Engineer: The target is a BlaI/MecI/CopY family transcriptional regulator from Bacillota, possibly just one domain of it.

Target sequence: MKNSKPRYFRLTKSENEIMELMWKEGHPLSRSEIIELTPERTWKPSSIHILLNSMLDKNAIEVAGFVQSTKNYARTFMPCVSADNYAVMQIKNSPVFTQQSVPNLLSALVEDVTAPAILDQLEQIVQSRKQELA

Starting minibinder: DLSSLPDREAAKALLRRARAVYRANGGGKPSKAQIREAWAPRRELRERSDDRLLFQRYSFRLHRLLYLGLGAEDEEENEEEDDALIARFAQ

Backbone model:
């Protein structure tokens, strides 16, 4: 069965700060770790529960496990989507996005790519897709 | 390699790989780099899958292994135990 695409969501500014931290750290984080690792945060630490619940509700993050703190257990969280796929999600959700947008966006993205290996990878991606449709 | 496996088999293979790394460390705490490396394939596989429960089970097992050293010698998963922990903590 083909995987269903995730439902569209958009992160608020504060939620994006938390997501960027999670993408950077590359492992599950607890609420206290999120607060500790964002000393320059623009949101109040008292809002962390509301922010994480919103991100859970929109399926941006999920519970990955738990750790013992003092007398209780604290949940840890990680993203459901990579930073790259989140960016693509925003692009594809635009009401003006069409299949014709793809070559235009690709042209804009590759104009700064100089590494031949990356260009070879892009060529192979296109060829593989063409073969799938033949 | 793991990209060609069904989601359930890929998750089992990743857990076996993580156990092997943990045992090779002699039961010592994995480094930050090893932790990040262990979680990277789970992020990739999660994006291709709509089986949220499978990847929560895997995440809970991986988490207990890497941070608590639990399950390093397990050869089978206990899905009832996993589901009970998920029900307790993931809601």
């Amino acid at each position: 069965m083909k995987n269903s695409k995730p439902r569209y969501f958009r992160l608020t500014k504060s939620e994006n700060e938390i997501m960027e931290l999670m993408w950077k750290e590359g492992h599950p984080l607890s609420r206290s770790e999120i607060i500790e690792l964002t000393p320059e945060r623009t949101w109040k630490p008292s809002s962390i529960h509301i922010l994480l619940n919103s991100m859970l509700d929109k399926n941006a993050i999920e519970v990955a496990g738990f750790v013992q703190s003092t007398k209780n257990y604290a949940r840890t969280f990680m993203p459901c989507v990579s930073a790259d796929n989140y960016a693509v999600m925003q692009i594809k959700n635009s009401p003006v996005f069409t299949q014709q947008s793809v070559p235009n966006l690709l042209s804009a993205l590759v104009e700064d790519v100089t590494a031949p290996a990356i260009l070879d990878q892009l060529e192979q991606i296109v060829q593989s897709r063409k073969q799938e449709l033949a | 390699d793991l990209s060609s496996l069904p989601d359930r088999e890929a998750a089992k293979a990743l857990l076996r790989r993580a156990r092997a790394v943990y045992r090779a460390n002699g039961g010592g705490k994995p480094s930050k780099a090893q932790i990040r490396e262990a979680w990277a394939p789970r992020r990739e596989l999660r994006e291709r899958s709509d089986d949220r429960l499978l990847f929560q089970r895997y995440s809970f097992r991986l988490h207990r292994l890497l941070y608590l050293g639990l399950g390093a010698e397990d050869e089978e998963e206990n899905e009832e135990e996993d589901d009970a922990l998920i029900a307790r903590f993931a809601q």

Analyst: All structures and effects on binding here are predictions, presumably reasonable guesses, and none is a measurement.

Engineer: What does Phe89Arg do in the binder's fourth helix?

Analyst: The variant ranks far worse. Phe89 rests against the target's Phe66 and Tyr73, whereas with arginine the binder has no reliable predicted placement. A flexible, charged side chain is probably a poor substitute among these aromatic rings.

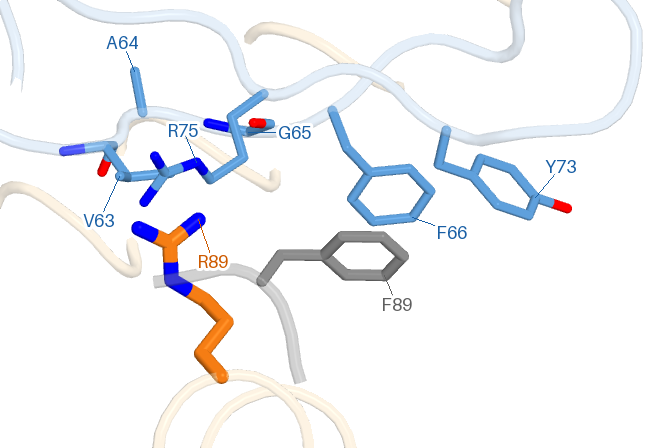
Phe89Arg overlaid on the earlier pose near target Phe66, Tyr73 and Arg75, with the old side chain gray, the new one orange and target residues blue. Throughout, dashed lines are the polar contacts of just the one model drawn; only those that persist from model to model count as bonds in the text.

Engineer: And Ser49Lys, in a binder loop?

Analyst: It underperforms the starting design in silico. Neither serine nor lysine keeps a consistent contact with the target, and the binder's Asp50 gains a hydrogen bond to the backbone of target Ser4, so the contacts don't explain the drop.

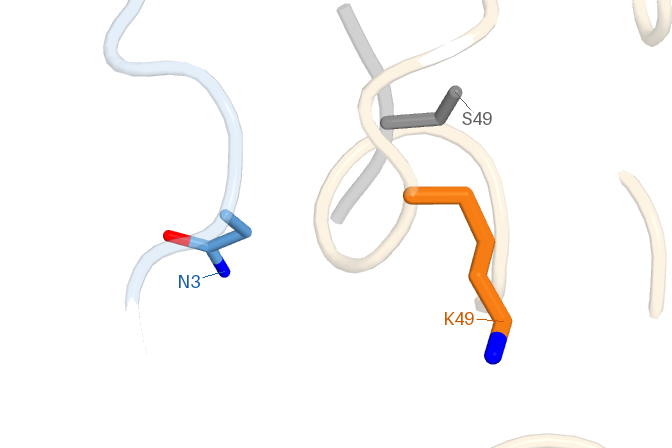
Ser49Lys, shown with target Asn3.

Engineer: How about Arg48Tyr, in the second helix?

Analyst: Predicted affinity is about the same. Arg48 has no lasting partner on the target, while tyrosine hydrogen-bonds to target Asn85. That extra bond brings no evident benefit, and the starting design stays.

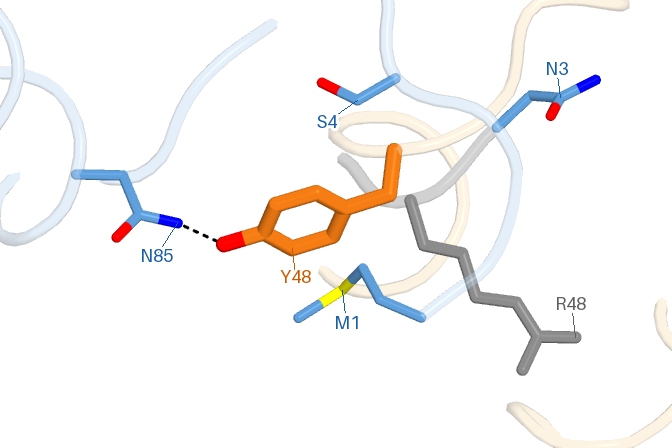
Arg48Tyr with target Met1, Asn3, Ser4 and Asn85.

Engineer: What happens with Phe60Met, in the third helix?

Analyst: This is expected to be a far weaker binder. Phe60 lies along the target strand from Val63 to Phe66, with a backbone hydrogen bond to Ala64. With methionine, the modelled docking becomes uncertain. Hydrophobicity alone seems insufficient, perhaps because a rigid, flat ring covers this strand better than a flexible chain.

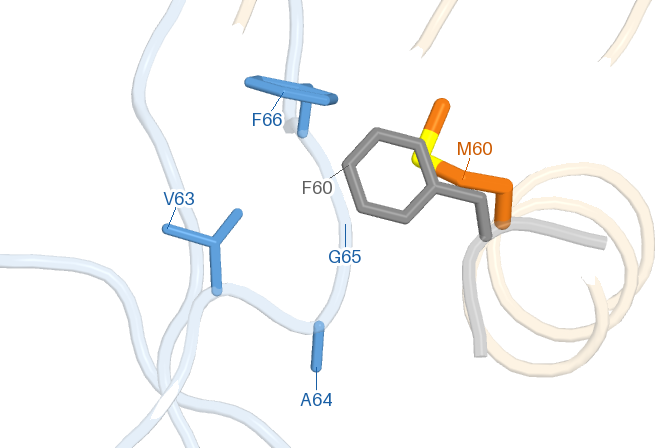
Phe60Met beside target Val63, Ala64, Gly65 and Phe66.

Engineer: And His63Asn, a turn further along?

Analyst: Predicted affinity increases, making this the best design so far. Histidine touches the target's Pro28, Gly65, Phe66 and Thr76, and hydrogen-bonds to Thr76. Asparagine keeps the Gly65 contact and hydrogen-bonds to the backbone of Phe66 instead. Binder Leu68 also meets target Phe66, and binder Phe89 reaches target Arg75. A compact amide may suit the strand's exposed backbone and let neighboring side chains settle closer.

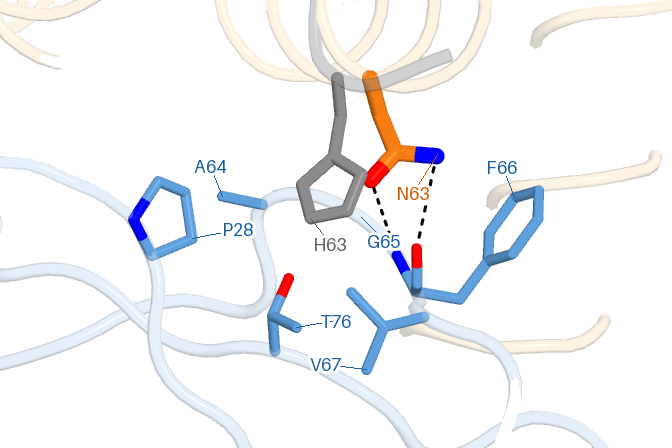
His63Asn with target Pro28, Gly65, Phe66 and Thr76.

Engineer: With Asn63 carried forward, what does the loop mutation Asp50Gln do?

Analyst: It ranks about level with the best design so far and is not kept. Aspartate only grazes the target's Met1 and Ser4, while glutamine settles against Ser4. Contact with this end of the target chain appears to count for little.

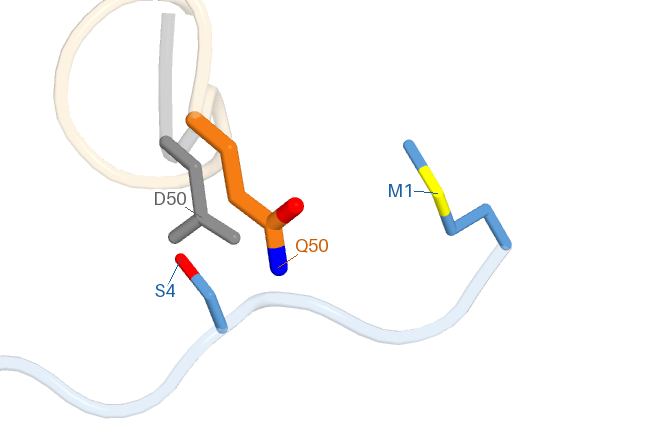
Asp50Gln near target Met1 and Ser4.

Engineer: What about Arg43His, in the second helix?

Analyst: There is no real change in predicted affinity, so Arg43 stays. Arginine leans on target Met78, and histidine touches both Met78 and Pro79. Either side chain seems adequate for covering this nonpolar spot.

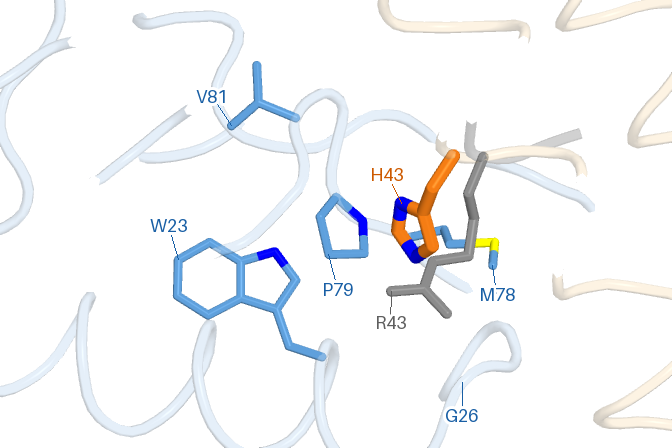
Arg43His with target Trp23, Met78, Pro79 and Val81.

Engineer: Back in the fourth helix, how does Phe89Ala fare?

Analyst: It ranks worse. Phenylalanine spans the target's Phe66, Tyr73 and Arg75, but alanine reaches only Phe66. Binder Leu68 loses target Phe66 and binder Ala90 loses target Val63, although binder Tyr67 picks up target Val67. Taken with the arginine variant, this suggests that position 89 needs a large nonpolar surface.

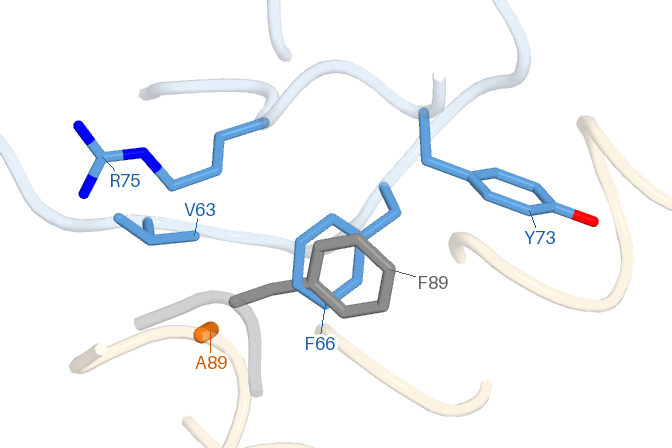
Phe89Ala with target Val63, Phe66, Tyr73 and Arg75.

Engineer: And Trp39Val, in the second helix?

Analyst: Predicted affinity decreases sharply. Tryptophan stretches across His27 and Pro28 in a target loop and Met78 on a strand. The valine variant yields no dependable model of the complex, plausibly because a short, branched side chain cannot bridge that patch.

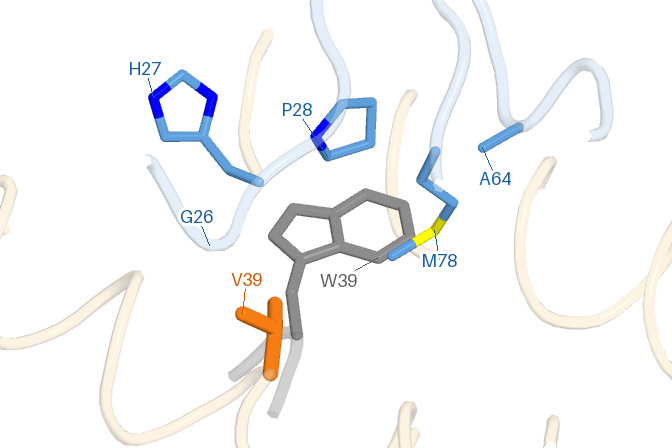
Trp39Val overlaid on the earlier pose, with target His27, Pro28 and Met78.

Engineer: What does Arg88Tyr do in the fourth helix?

Analyst: It performs about equally in silico and is set aside. Arginine just brushes target Tyr73, and tyrosine finds no regular partner. Binder Asn63 gains contact with target Phe66, while binder Ala90 loses target Val63. Position 88 looks peripheral despite sitting next to Phe89.

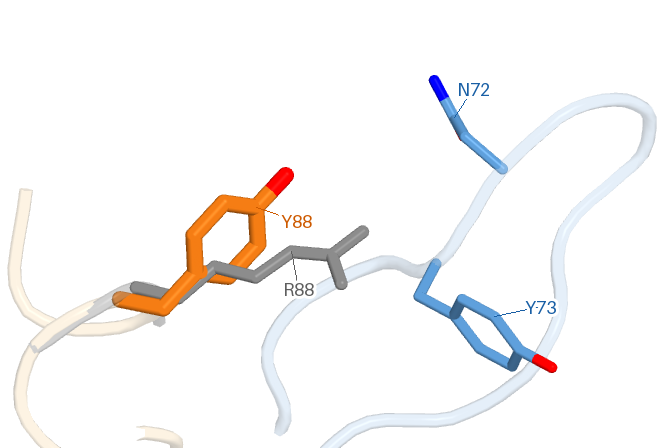
Arg88Tyr near target Asn72 and Tyr73.

Engineer: How does Ser59His fare in the third helix?

Analyst: A weaker binder is expected. Serine sits against target Ala64, and histidine extends to Glu62 as well. However, binder Phe60 loses target Ala64, and binder Arg43 moves from target Met78 to Ser82. The binder's Arg42 gains a hydrogen bond to the backbone of target Pro79, and its Arg46 meets target Cys80. The larger ring may nudge the binder out of its close fit along the strand.

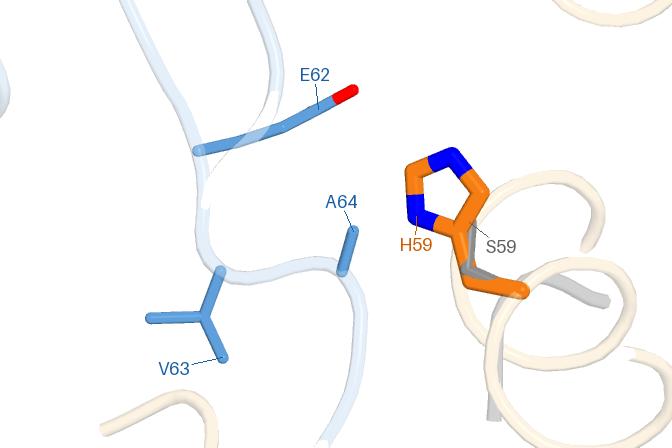
Ser59His with target Glu62, Val63 and Ala64.

Engineer: And Leu68Phe, in the same helix?

Analyst: This one outperforms the best design so far in silico and takes its place. Leucine touches only target Phe66, whereas phenylalanine reaches Phe66, Val67 and Tyr73. Binder Tyr67 also comes against target Val67. The broader ring probably fills out the aromatic cluster that binder Phe89 already joins.

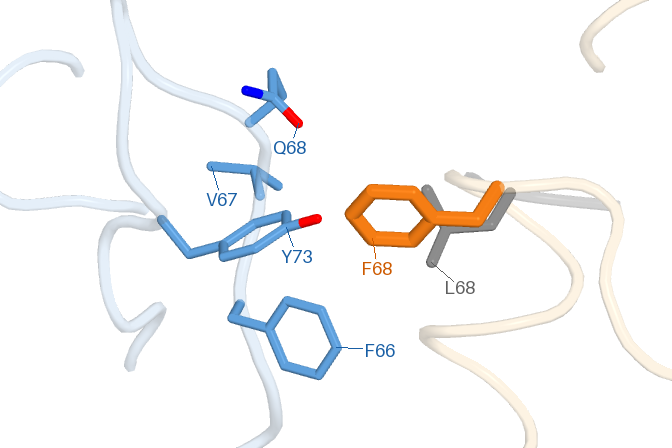
Leu68Phe with target Phe66, Val67, Gln68 and Tyr73.

Engineer: With Asn63 and Phe68 in place, what about Arg64Phe, also in the third helix?

Analyst: The variant ranks worse. Arginine makes no persistent target contact. The new ring reaches target Phe66, but binder Leu85 loses its own contact with that residue. Phe66 may already be well surrounded, so another ring displaces an existing partner.

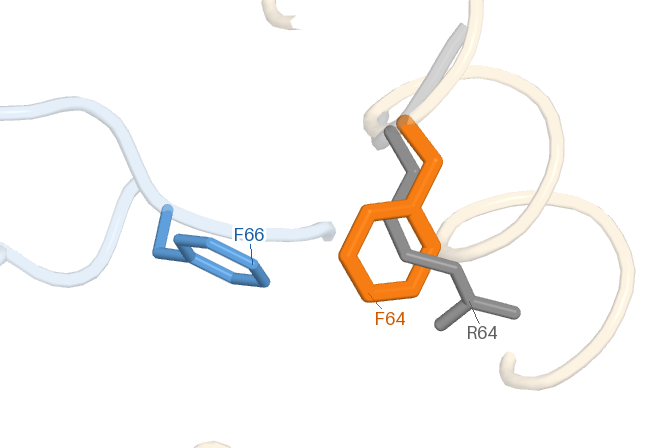
Arg64Phe beside target Phe66.

Engineer: What happens with Asn63Tyr?

Analyst: It underperforms by a wide margin in silico. Asparagine nestles against the target's Gly65 and Phe66 and hydrogen-bonds to the Phe66 backbone. With tyrosine, no convincing bound arrangement emerges. Space is the likely limit, since asparagine does best, histidine is accommodated and tyrosine is larger than both.

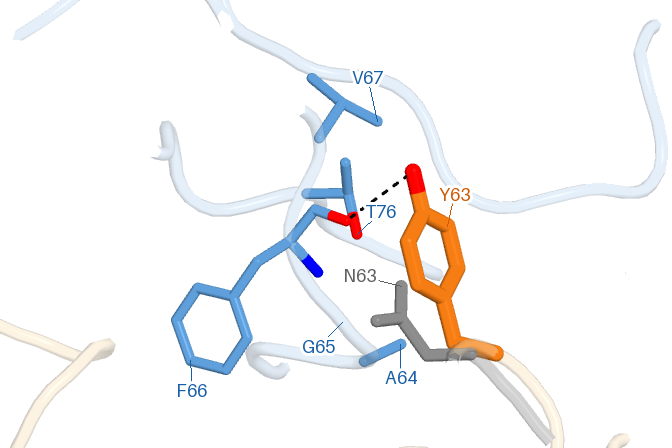
Asn63Tyr with target Gly65, Phe66, Val67 and Thr76.

Engineer: How about Arg42Tyr, in the second helix?

Analyst: It is expected to be a stronger binder and becomes the best design so far. Arginine forms a salt bridge with target Glu62 and lies against Met78, and tyrosine keeps only the Met78 contact. Elsewhere, binder Gln56 and Ser59 gain hydrogen bonds to the backbones of target Val63 and Ala64, respectively, and the backbone of binder Phe89 bonds to target Arg75. A ring against methionine may seat the binder better, outweighing the lost charge pair.

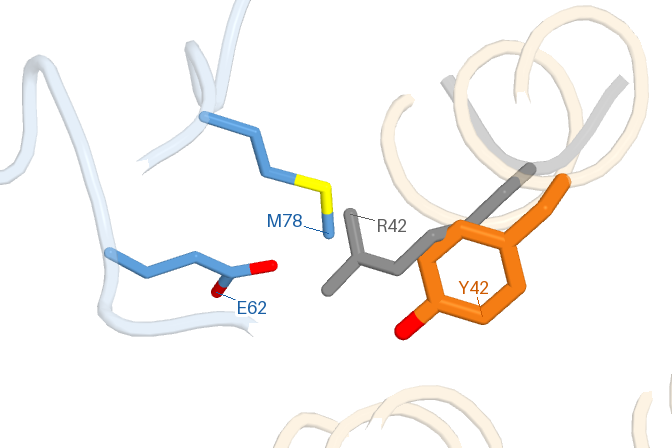
Arg42Tyr with target Glu62 and Met78.

Engineer: Keeping Tyr42, what does Glu44Lys do nearby?

Analyst: Predicted affinity holds roughly steady, and Glu44 is retained. Neither side chain engages the target consistently, though binder Arg46 gains some packing against target Glu62. Reversing the charge here seems to matter little.

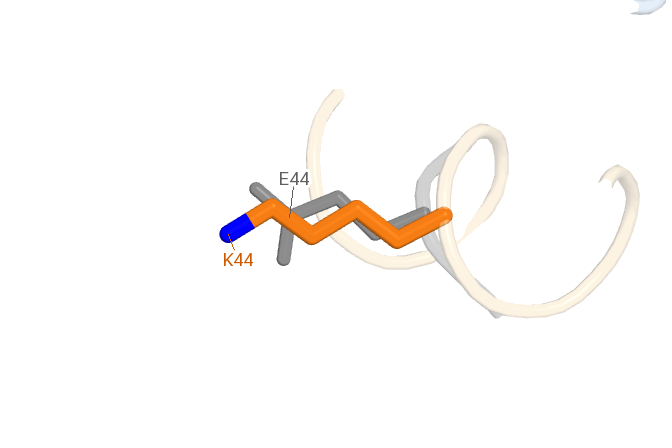
Glu44Lys, with no target residue close enough to draw.

Engineer: And Glu81Ala, in the fourth helix?

Analyst: It ranks about the same, so it is not adopted. Both glutamate and alanine lack a stable target contact, which fits a position outside the interface.

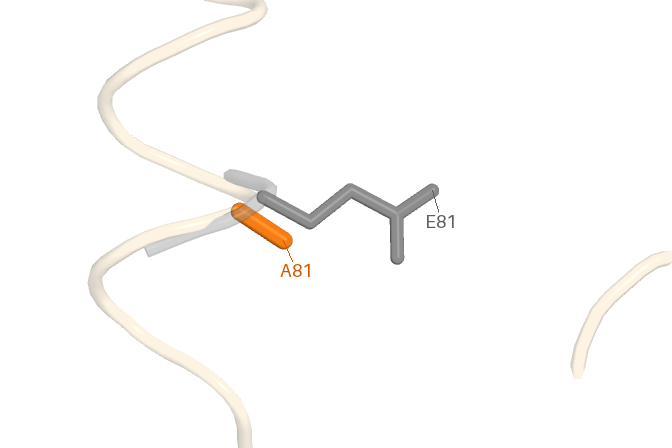
Glu81Ala, with no target residue within drawing range.

Engineer: Which design is best overall?

Analyst: The one carrying Arg42Tyr/His63Asn/Leu68Phe. It ranks far better than the start, and its interface is predicted with confidence.

Final sequence: DLSSLPDREAAKALLRRARAVYRANGGGKPSKAQIREAWAPYRELRERSDDRLLFQRYSFRLNRLLYFGLGAEDEEENEEEDDALIARFAQ

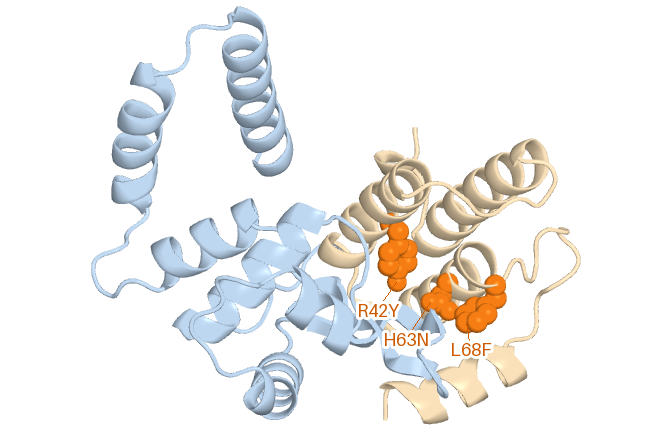
The final complex, with the target pale blue, the binder pale orange and side chains that differ from the start as orange spheres.

Engineer: What does this target want from a binder?

Analyst: The predictions favor aromatic coverage of two patches. Binder Phe60 lies along the target's Val63 to Phe66 strand, while binder Phe68 and Phe89 gather around target Phe66 and Tyr73, with binder Leu85 also touching Phe66. Binder Trp39 covers the target's His27, Pro28 and Met78, and binder Tyr42 joins it at Met78.

Along the strand, they favor compact polar residues that can bond to the target backbone, as binder Ser59 and Asn63 do, supported by Gln56. The final model also pairs binder Arg36 with target Glu25, binder Arg46 and Arg52 with target Glu62, and binder Glu47 with target Ser82 and Asn85, although no variant tests those positions.

The predictions argue against giving up the rings at binder positions 39, 60 and 89, adding bulk at 59 or 63, or placing another ring at 64. Lysine at 49 is also disfavored, for unclear reasons. The substitutions tried at 43, 44, 48, 50, 81 and 88 make little difference, so an added contact alone is no sign of higher predicted affinity.